# Reshaping a nanobody against a HicB-like antitoxin

Our target is a HicB-like antitoxin domain-containing protein from Candidatus Berkelbacteria.

Target sequence: MRNSYKKGNITVFVYPENSKFIGVCLELDIVEEGNNLEQVKNILSDAVKTHVEIVIKNKLSKNLLNRPAPKEYWDRFFSYLATIKQMKKNVMQQEVQPTLVSTIPFGSLTPC

Starting nanobody, numbered sequentially: DVQLVESGGGLVQPGGSLRLSCAASGRTFSNLYFGWFRQAPGKEREFVVAINVRGLTIDAVSLEGRFTISRDNAKNTVYLQINSLRPEDTAVYYCASRDALRSGGFRPDSTYDYWGQGTLVTVSS

Co-folded model of the target and the binder:
Amino acid sequence: MRNSYKKGNITVFVYPENSKFIGVCLELDIVEEGNNLEQVKNILSDAVKTHVEIVIKNKLSKNLLNRPAPKEYWDRFFSYLATIKQMKKNVMQQEVQPTLVSTIPFGSLTPC
Amino acid sequence: DVQLVESGGGLVQPGGSLRLSCAASGRTFSNLYFGWFRQAPGKEREFVVAINVRGLTIDAVSLEGRFTISRDNAKNTVYLQINSLRPEDTAVYYCASRDALRSGGFRPDSTYDYWGQGTLVTVSS
């Protein structure tokens, strides 16, 4: 579904890389880096909120709500979901590095 | 366009404190993110601290909280407070800015489109 001023979803996920954490918002092309999971989660959440609020408040182009991150990140996200689904079937056998996946409906982020 | 002018650099002794200023002009200040970066001689430019439109701040953990960014929207000015100065803090300090809607992240210097000329901080006994 394409995002509009009144309706949409965004997808965020965080994964470890090279002693740091990478957070991505797939629909807005936002990529953040931090030293720990909570730092990246907070930075990314605030960046997404700010982006959506500015676009909607100022009636900017809807293309700014549909600015996909590079394909590499979409592929990594879907590959990670497949991995997590497999690991849930074998959960007592693996240590899983911290990762956060969230989908946020626009209704909870937009000012009226 | 955004123009950024740093000031407040100078020579300080170890253990001292210094406050840098960054005067911003050209675009609506309240829609800009700001960051401070530094470059020591012979080293790559590195992230120090940044502040978003809501006042959320992010700093480099290796700097142990000694660097604090703030913004004064009434004066269109961003500050960097540096405490407990060490010789390794000797560097040119740059103020940088980006639009809140800029793609990419808060830490990489490549996501900042506007840069000041820098101000030198020298820490020596």

However plausible they look, all the structures and binding effects here are computed, not measured.

## Trial 1

We begin in the binder's CDR3 loop, with leucine in place of Phe106, which touches target Ile43 and makes a backbone hydrogen bond with Glu32. The predicted verdict: a roughly equivalent binder. Leucine keeps the bond but leaves Ile43, so the ring seems dispensable. The starting design remains the current lead.

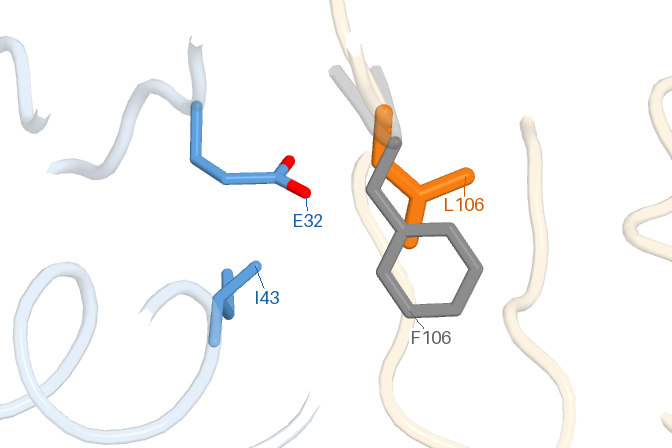
Leucine (orange) in place of Phe106 (gray), with target Glu32 and Ile43 (blue). These views use one predicted model apiece and draw its polar contacts as dashes; the text follows the consensus of the predictions, so the two can differ.

## Trial 2

Next come lysine in place of Arg54 and glutamine in place of Ser103. Arg54, in CDR2, forms salt bridges with target Asp46 and Glu53, leans on Lys49 and hydrogen-bonds to Thr50. Ser103 grazes target Asp29 and Arg67.

Relative to the current lead, predicted binding deteriorates. Glutamine gains a hydrogen bond to Asp29, but lysine keeps only the Glu53 bridge. Its compact amine may be unable to replace arginine's broad guanidinium group, though we cannot separate the changes.

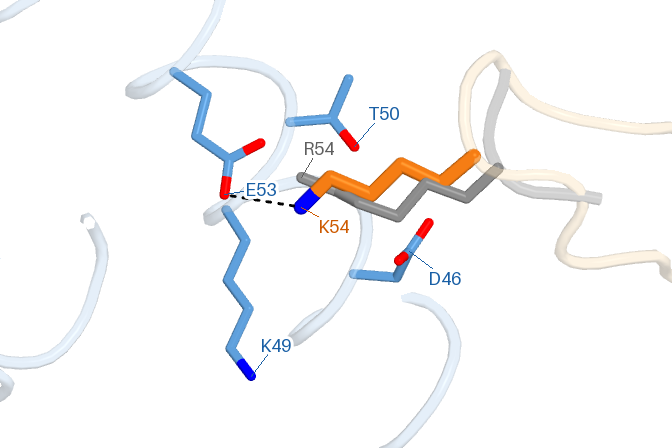
Lysine in place of Arg54, with target Asp46, Lys49, Thr50 and Glu53.

## Trial 3

Now take asparagine in place of Gly104, whose backbone bonds to that of target Asp29. Once this change is made, the modelled interaction is undermined. Asparagine only skims Asp29 and Val31, apparently giving too little in return for the lost backbone bond.

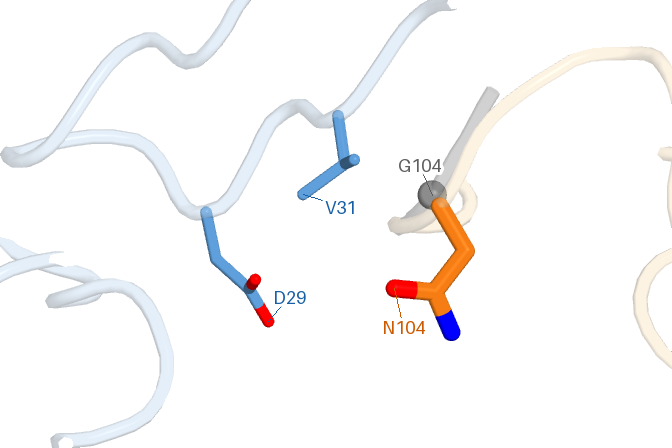
Asparagine in place of Gly104, with target Asp29 and Val31.

## Trial 4

Here we have tryptophan in place of Ile58, alanine in place of Ser103 and methionine in place of Gly104. On the target, Ile58 touches Gln39 and Ile43, Ser103 grazes Asp29 and Arg67, and Gly104 bonds to Asp29.

Basically, the trio pushes predicted binding upward, and it becomes the current lead. Tryptophan keeps the same partners, alanine settles against Arg67, and methionine preserves the backbone bond while reaching target Ile30 and Val31. Covering that hydrophobic strand plausibly helps, but the credit belongs to the set.

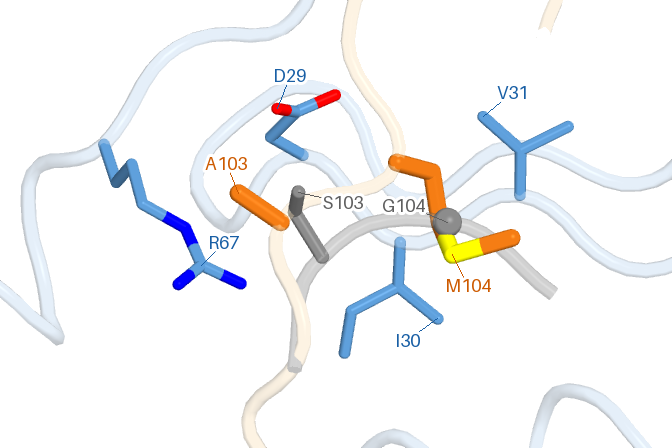
Methionine in place of Gly104 and alanine in place of Ser103, with target Asp29, Ile30, Val31 and Arg67.

## Trial 5

Consider aspartate in place of Arg54, which bridges target Asp46 and Glu53, with glycine in place of Ala103, which rests on target Arg67. If we make these changes, the binder is expected to bind far worse. No reliable complex emerges. Aspartate probably repels the two acids, and glycine also gives up alanine's methyl group.

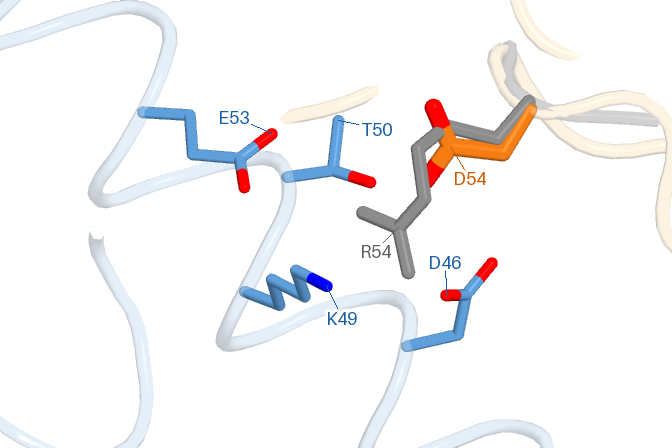
Aspartate in place of Arg54, overlaid on the earlier pose, with target Asp46, Lys49, Thr50 and Glu53.

## Trial 6

Now we have histidine in place of Asn52, a CDR2 residue that hydrogen-bonds to target Asp46. The predicted verdict: an improved binder, which we carry forward. Histidine keeps the bond, while binder Tyr33 and Arg54 come to rest against target Thr50, although Arg54 loses its hydrogen bond there. The ring may help by adjusting how its neighbours sit.

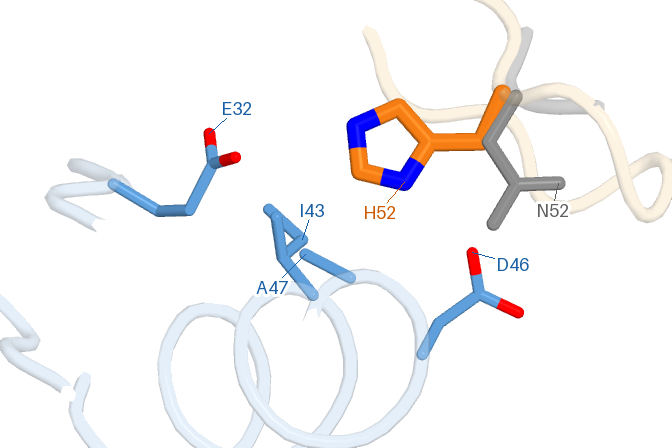
Histidine in place of Asn52, with target Glu32, Ile43, Asp46 and Ala47.

## Trial 7

Next, glutamine in place of Ala100 and serine in place of Gly105. The alanine brushes target Thr50, His51 and Ile54, and the glycine makes a backbone bond with target Asp29.

Against the current lead, computed binding deteriorates sharply. Yet glutamine bonds to the backbone of target Ala47, and serine keeps the Asp29 bond and reaches Pro70. Binder Tyr33 and His52 lose their links to Thr50 and Asp46, but the contacts don't readily explain so large a drop.

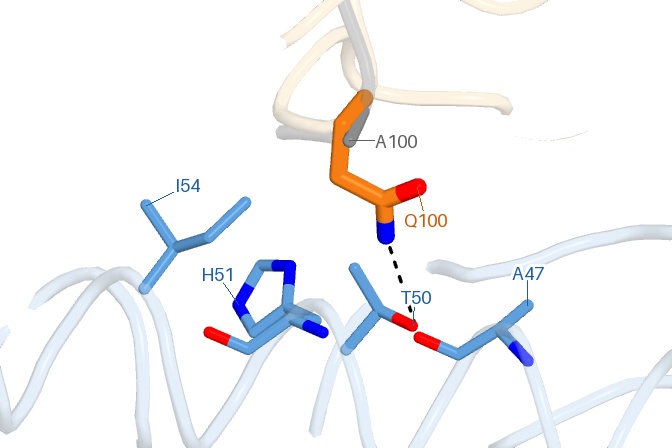
Glutamine in place of Ala100, with target Ala47, Thr50, His51 and Ile54.

## Trial 8

Take methionine in place of Leu101 and isoleucine in place of Phe106. Leu101 nestles against target His51 and Ile54, with a backbone bond to Arg67. Phe106 now lies on target Pro70 and Glu72.

Once both are made, the predicted interaction is severely undermined, leaving no trustworthy arrangement to inspect. Since position 106 accepts leucine in the starting design, suspicion leans toward 101, although isoleucine's branching could also distort the loop.

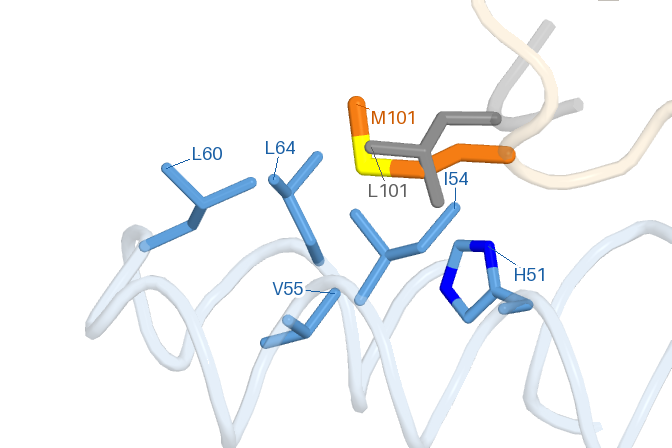
Methionine in place of Leu101, with target His51, Ile54, Val55, Leu60 and Leu64.

## Trial 9

Here are glutamate in place of Arg102, which skims target Asp29 and Arg67, and tyrosine in place of Gly105, which bonds to Asp29. Basically, they push predicted binding far downward, and the binder's placement becomes uncertain. An acid near Asp29 may be repelled, or a bulky ring may not fit where glycine sits.

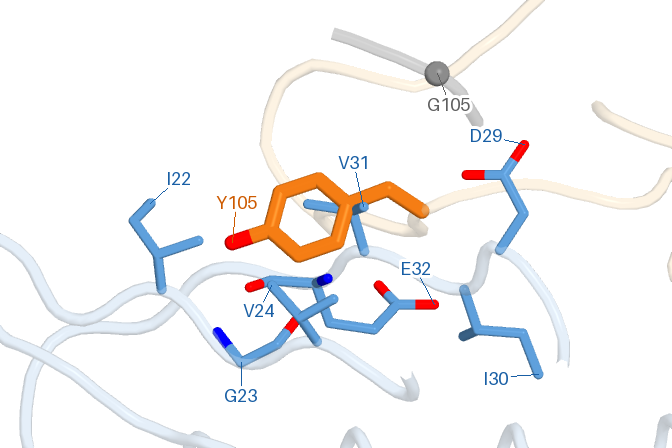
Tyrosine in place of Gly105, overlaid on the earlier pose, with target residues including Ile22, Asp29 and Val31.

## Trial 10

This trial puts asparagine in place of His52, tyrosine in place of Leu101 and glycine in place of Met104. On the target, His52 bonds to Asp46, Leu101 touches His51 and Ile54, and Met104 covers Ile30 and Val31.

With all three made, the binder is predicted to bind far worse. Asparagine and tyrosine keep their predecessors' contacts, but glycine uncovers the strand. Two changes undo parts of earlier gains, so we cannot single out tyrosine.

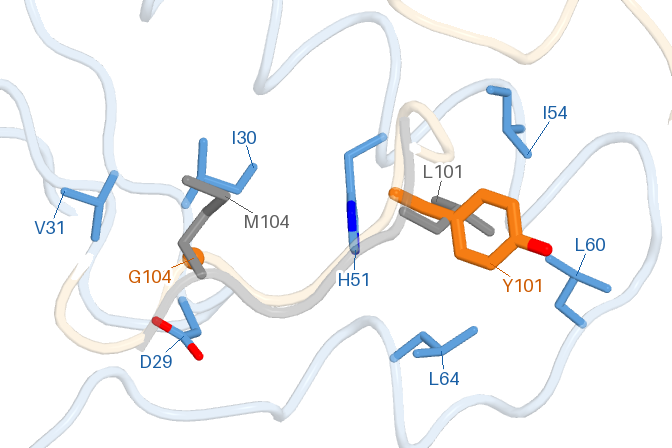
Tyrosine in place of Leu101 and glycine in place of Met104, with target residues including Ile30, Val31, His51 and Ile54.

## Trial 11

Now, histidine in place of Phe106, which lies on target Pro70 and Glu72. The computed verdict: about equivalent, so the current lead stands. Histidine trades that packing for a hydrogen bond to Glu72, apparently an even exchange.

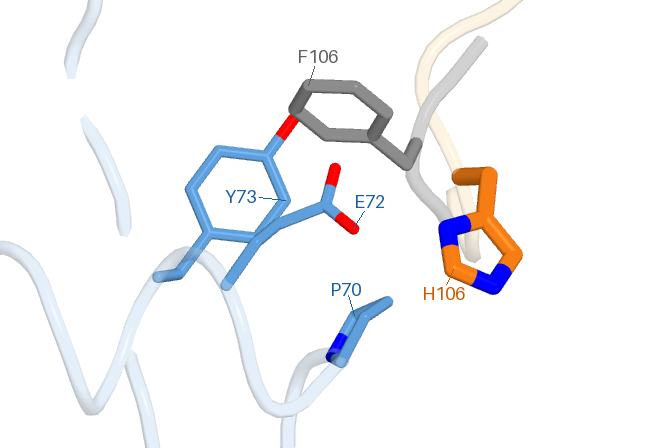
Histidine in place of Phe106, with target Pro70, Glu72 and Tyr73.

## Trial 12

Next is tyrosine in place of Arg98, which forms a salt bridge with target Glu32. Predicted binding persists essentially unchanged, and we keep the current lead. Tyrosine hardly reaches Glu32, while binder His52 picks up target Ile43. Perhaps the bridge adds little, or the new packing compensates.

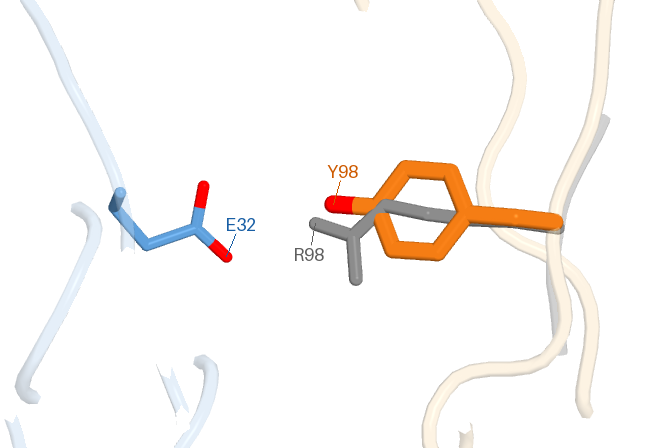
Tyrosine in place of Arg98, with target Glu32.

## Trial 13

Consider glutamate in place of Tyr33, a CDR1 residue touching target Thr50, and proline in place of Leu101, beside target His51 and Ile54. Once these are made, the modelled interaction is greatly weakened, with no dependable structure. Glutamate brings negative charge toward an acidic surface, and proline constrains the backbone; either could be responsible.

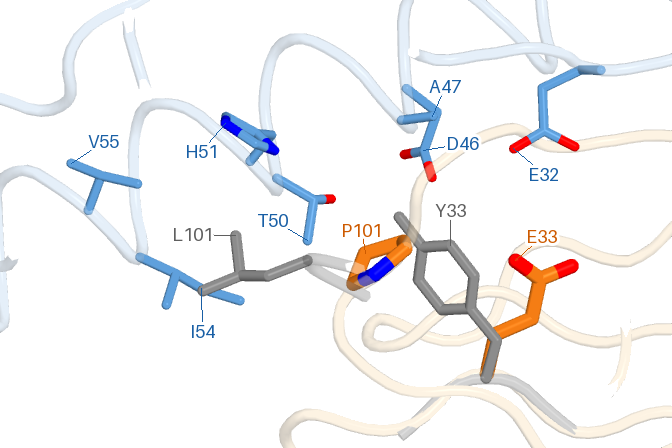
Proline in place of Leu101 and glutamate in place of Tyr33, overlaid on the earlier pose, with target residues including Thr50, His51 and Ile54.

## Trial 14

Take phenylalanine in place of Trp58, which contacts target Gln39 and Ile43. Basically, predicted binding goes nowhere, so tryptophan stays. The smaller ring keeps only Ile43, and binder His52 loses its bond to target Asp46. Hydrophobic contact with Ile43 seems sufficient here.

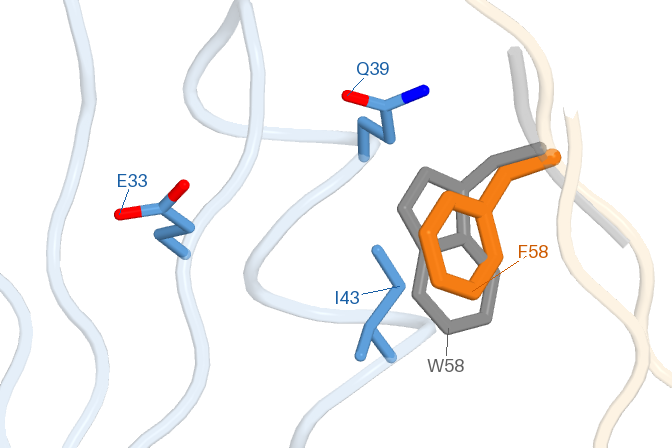
Phenylalanine in place of Trp58, with target Glu33, Gln39 and Ile43.

## Trial 15

Now, tyrosine in place of Arg54, which stretches across target Lys49 and Thr50 and bridges Asp46 and Glu53. If we make this change, binding is expected to be far worse. No convincing complex forms. This isolates position 54, and the likely reason is that a neutral ring cannot replace those salt bridges.

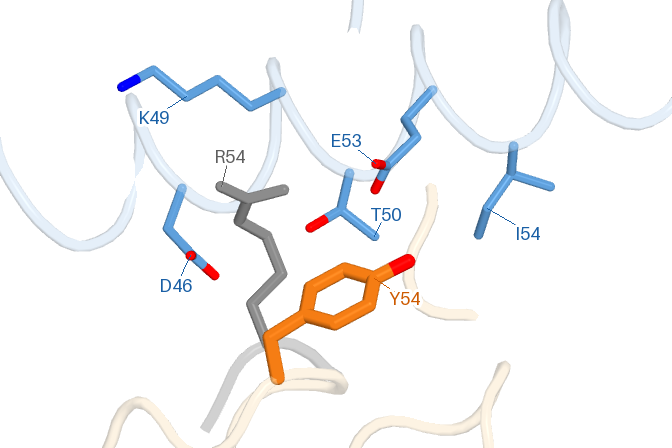
Tyrosine in place of Arg54, overlaid on the earlier pose, with target Asp46, Lys49, Thr50, Glu53 and Ile54.

## Trial 16

Here we have proline in place of Val53, which touches target Thr50, and serine in place of Arg54, the partner of target Asp46 and Glu53. The predicted verdict: a badly impaired binder, without a reliable placement. Short, neutral serine presumably cannot span the acids, and proline may also bend CDR2.

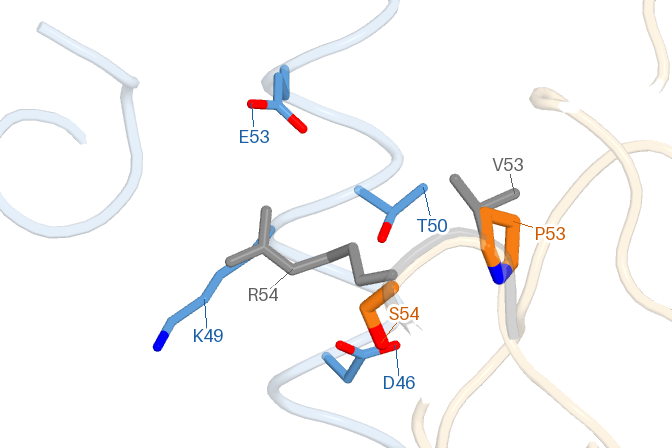
Serine in place of Arg54 and proline in place of Val53, overlaid on the earlier pose, with target Asp46, Lys49, Thr50 and Glu53.

## Trial 17

Next come arginine in place of His52, which bonds to target Asp46, and alanine in place of Val53, which rests on target Thr50. Relative to the current lead, predicted binding improves, and both changes go forward.

Arginine switches partners, forming a salt bridge with target Glu32, while alanine only brushes Thr50. More positive charge plausibly suits this acidic surface, though neither change is tested alone.

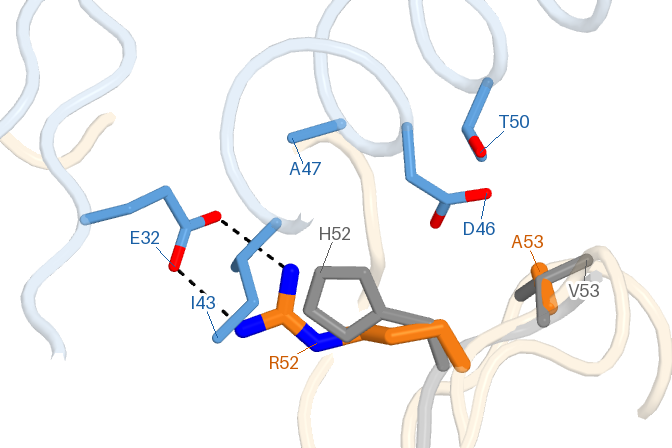
Arginine in place of His52 and alanine in place of Val53, with target Glu32, Ile43, Asp46, Ala47 and Thr50.

## Trial 18

Consider proline in place of Arg107, which now forms a salt bridge with target Glu17 and leans on Val31. Once it is made, the computed interaction is severely undermined. Proline holds no lasting contact, and binder Met104 and Gly105 each lose a backbone bond to target Asp29. That suggests a disturbed loop as well as a missing charge.

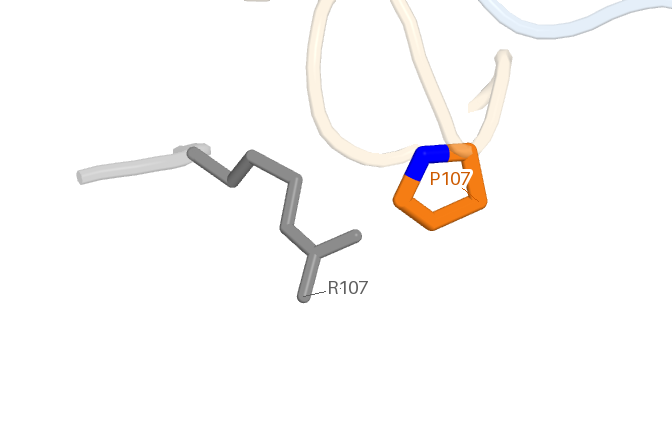
Proline in place of Arg107, with the old binder overlaid on the new pose and no target residue near enough to draw.

## Trial 19

Now take methionine in place of Tyr33, which touches target Thr50, and glycine in place of Arg107, which engages target Glu17 and Val31. If both are made, the binder is predicted to bind far worse, and no credible complex appears. Losing Arg107 again is a likely cause, though Tyr33 may matter too.

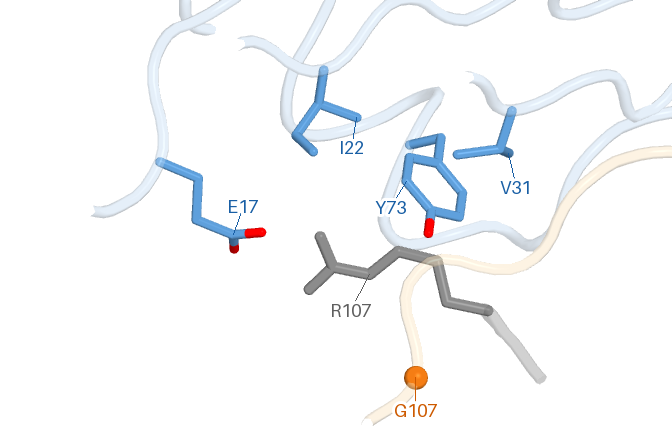
Glycine in place of Arg107, overlaid on the earlier pose, with target Glu17, Ile22, Val31 and Tyr73.

## What this target wants

Our best design comes from trial 17: DVQLVESGGGLVQPGGSLRLSCAASGRTFSNLYFGWFRQAPGKEREFVVAIRARGLTWDAVSLEGRFTISRDNAKNTVYLQINSLRPEDTAVYYCASRDALRAMGFRPDSTYDYWGQGTLVTVSS

It carries Arg52, Ala53, Trp58, Ala103 and Met104, and is predicted to bind far better than the start.

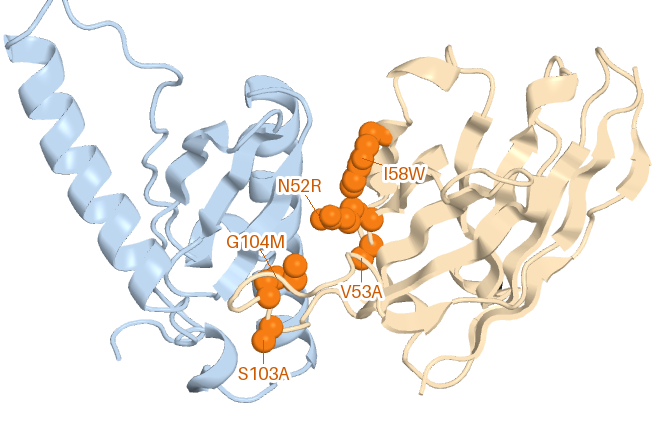
The final complex, with the target pale blue, the binder pale orange and the changed side chains as orange spheres.

So, the predictions favor positive side chains facing the target's acids. Binder Arg54 spans Asp46 and Glu53 on a helix, Arg107 pairs with Glu17, and Arg52 reaches Glu32. Single changes support the first two, whereas binder Arg98 appears replaceable.

They also favor hydrophobic contact: binder Leu101 against target His51 and Ile54, an aromatic ring at 58 against target Ile43, and Met104 over target Ile30 and Val31, with the CDR3 backbone bonded to target Asp29. Position 106 is more forgiving, accepting leucine or histidine.

They argue against replacing binder Arg54 or Arg107, and against asparagine at 104. More tentatively, since these changes come in combinations, they disfavor new acids, prolines at 53 or 101, and larger residues in place of Ala100 or Gly105.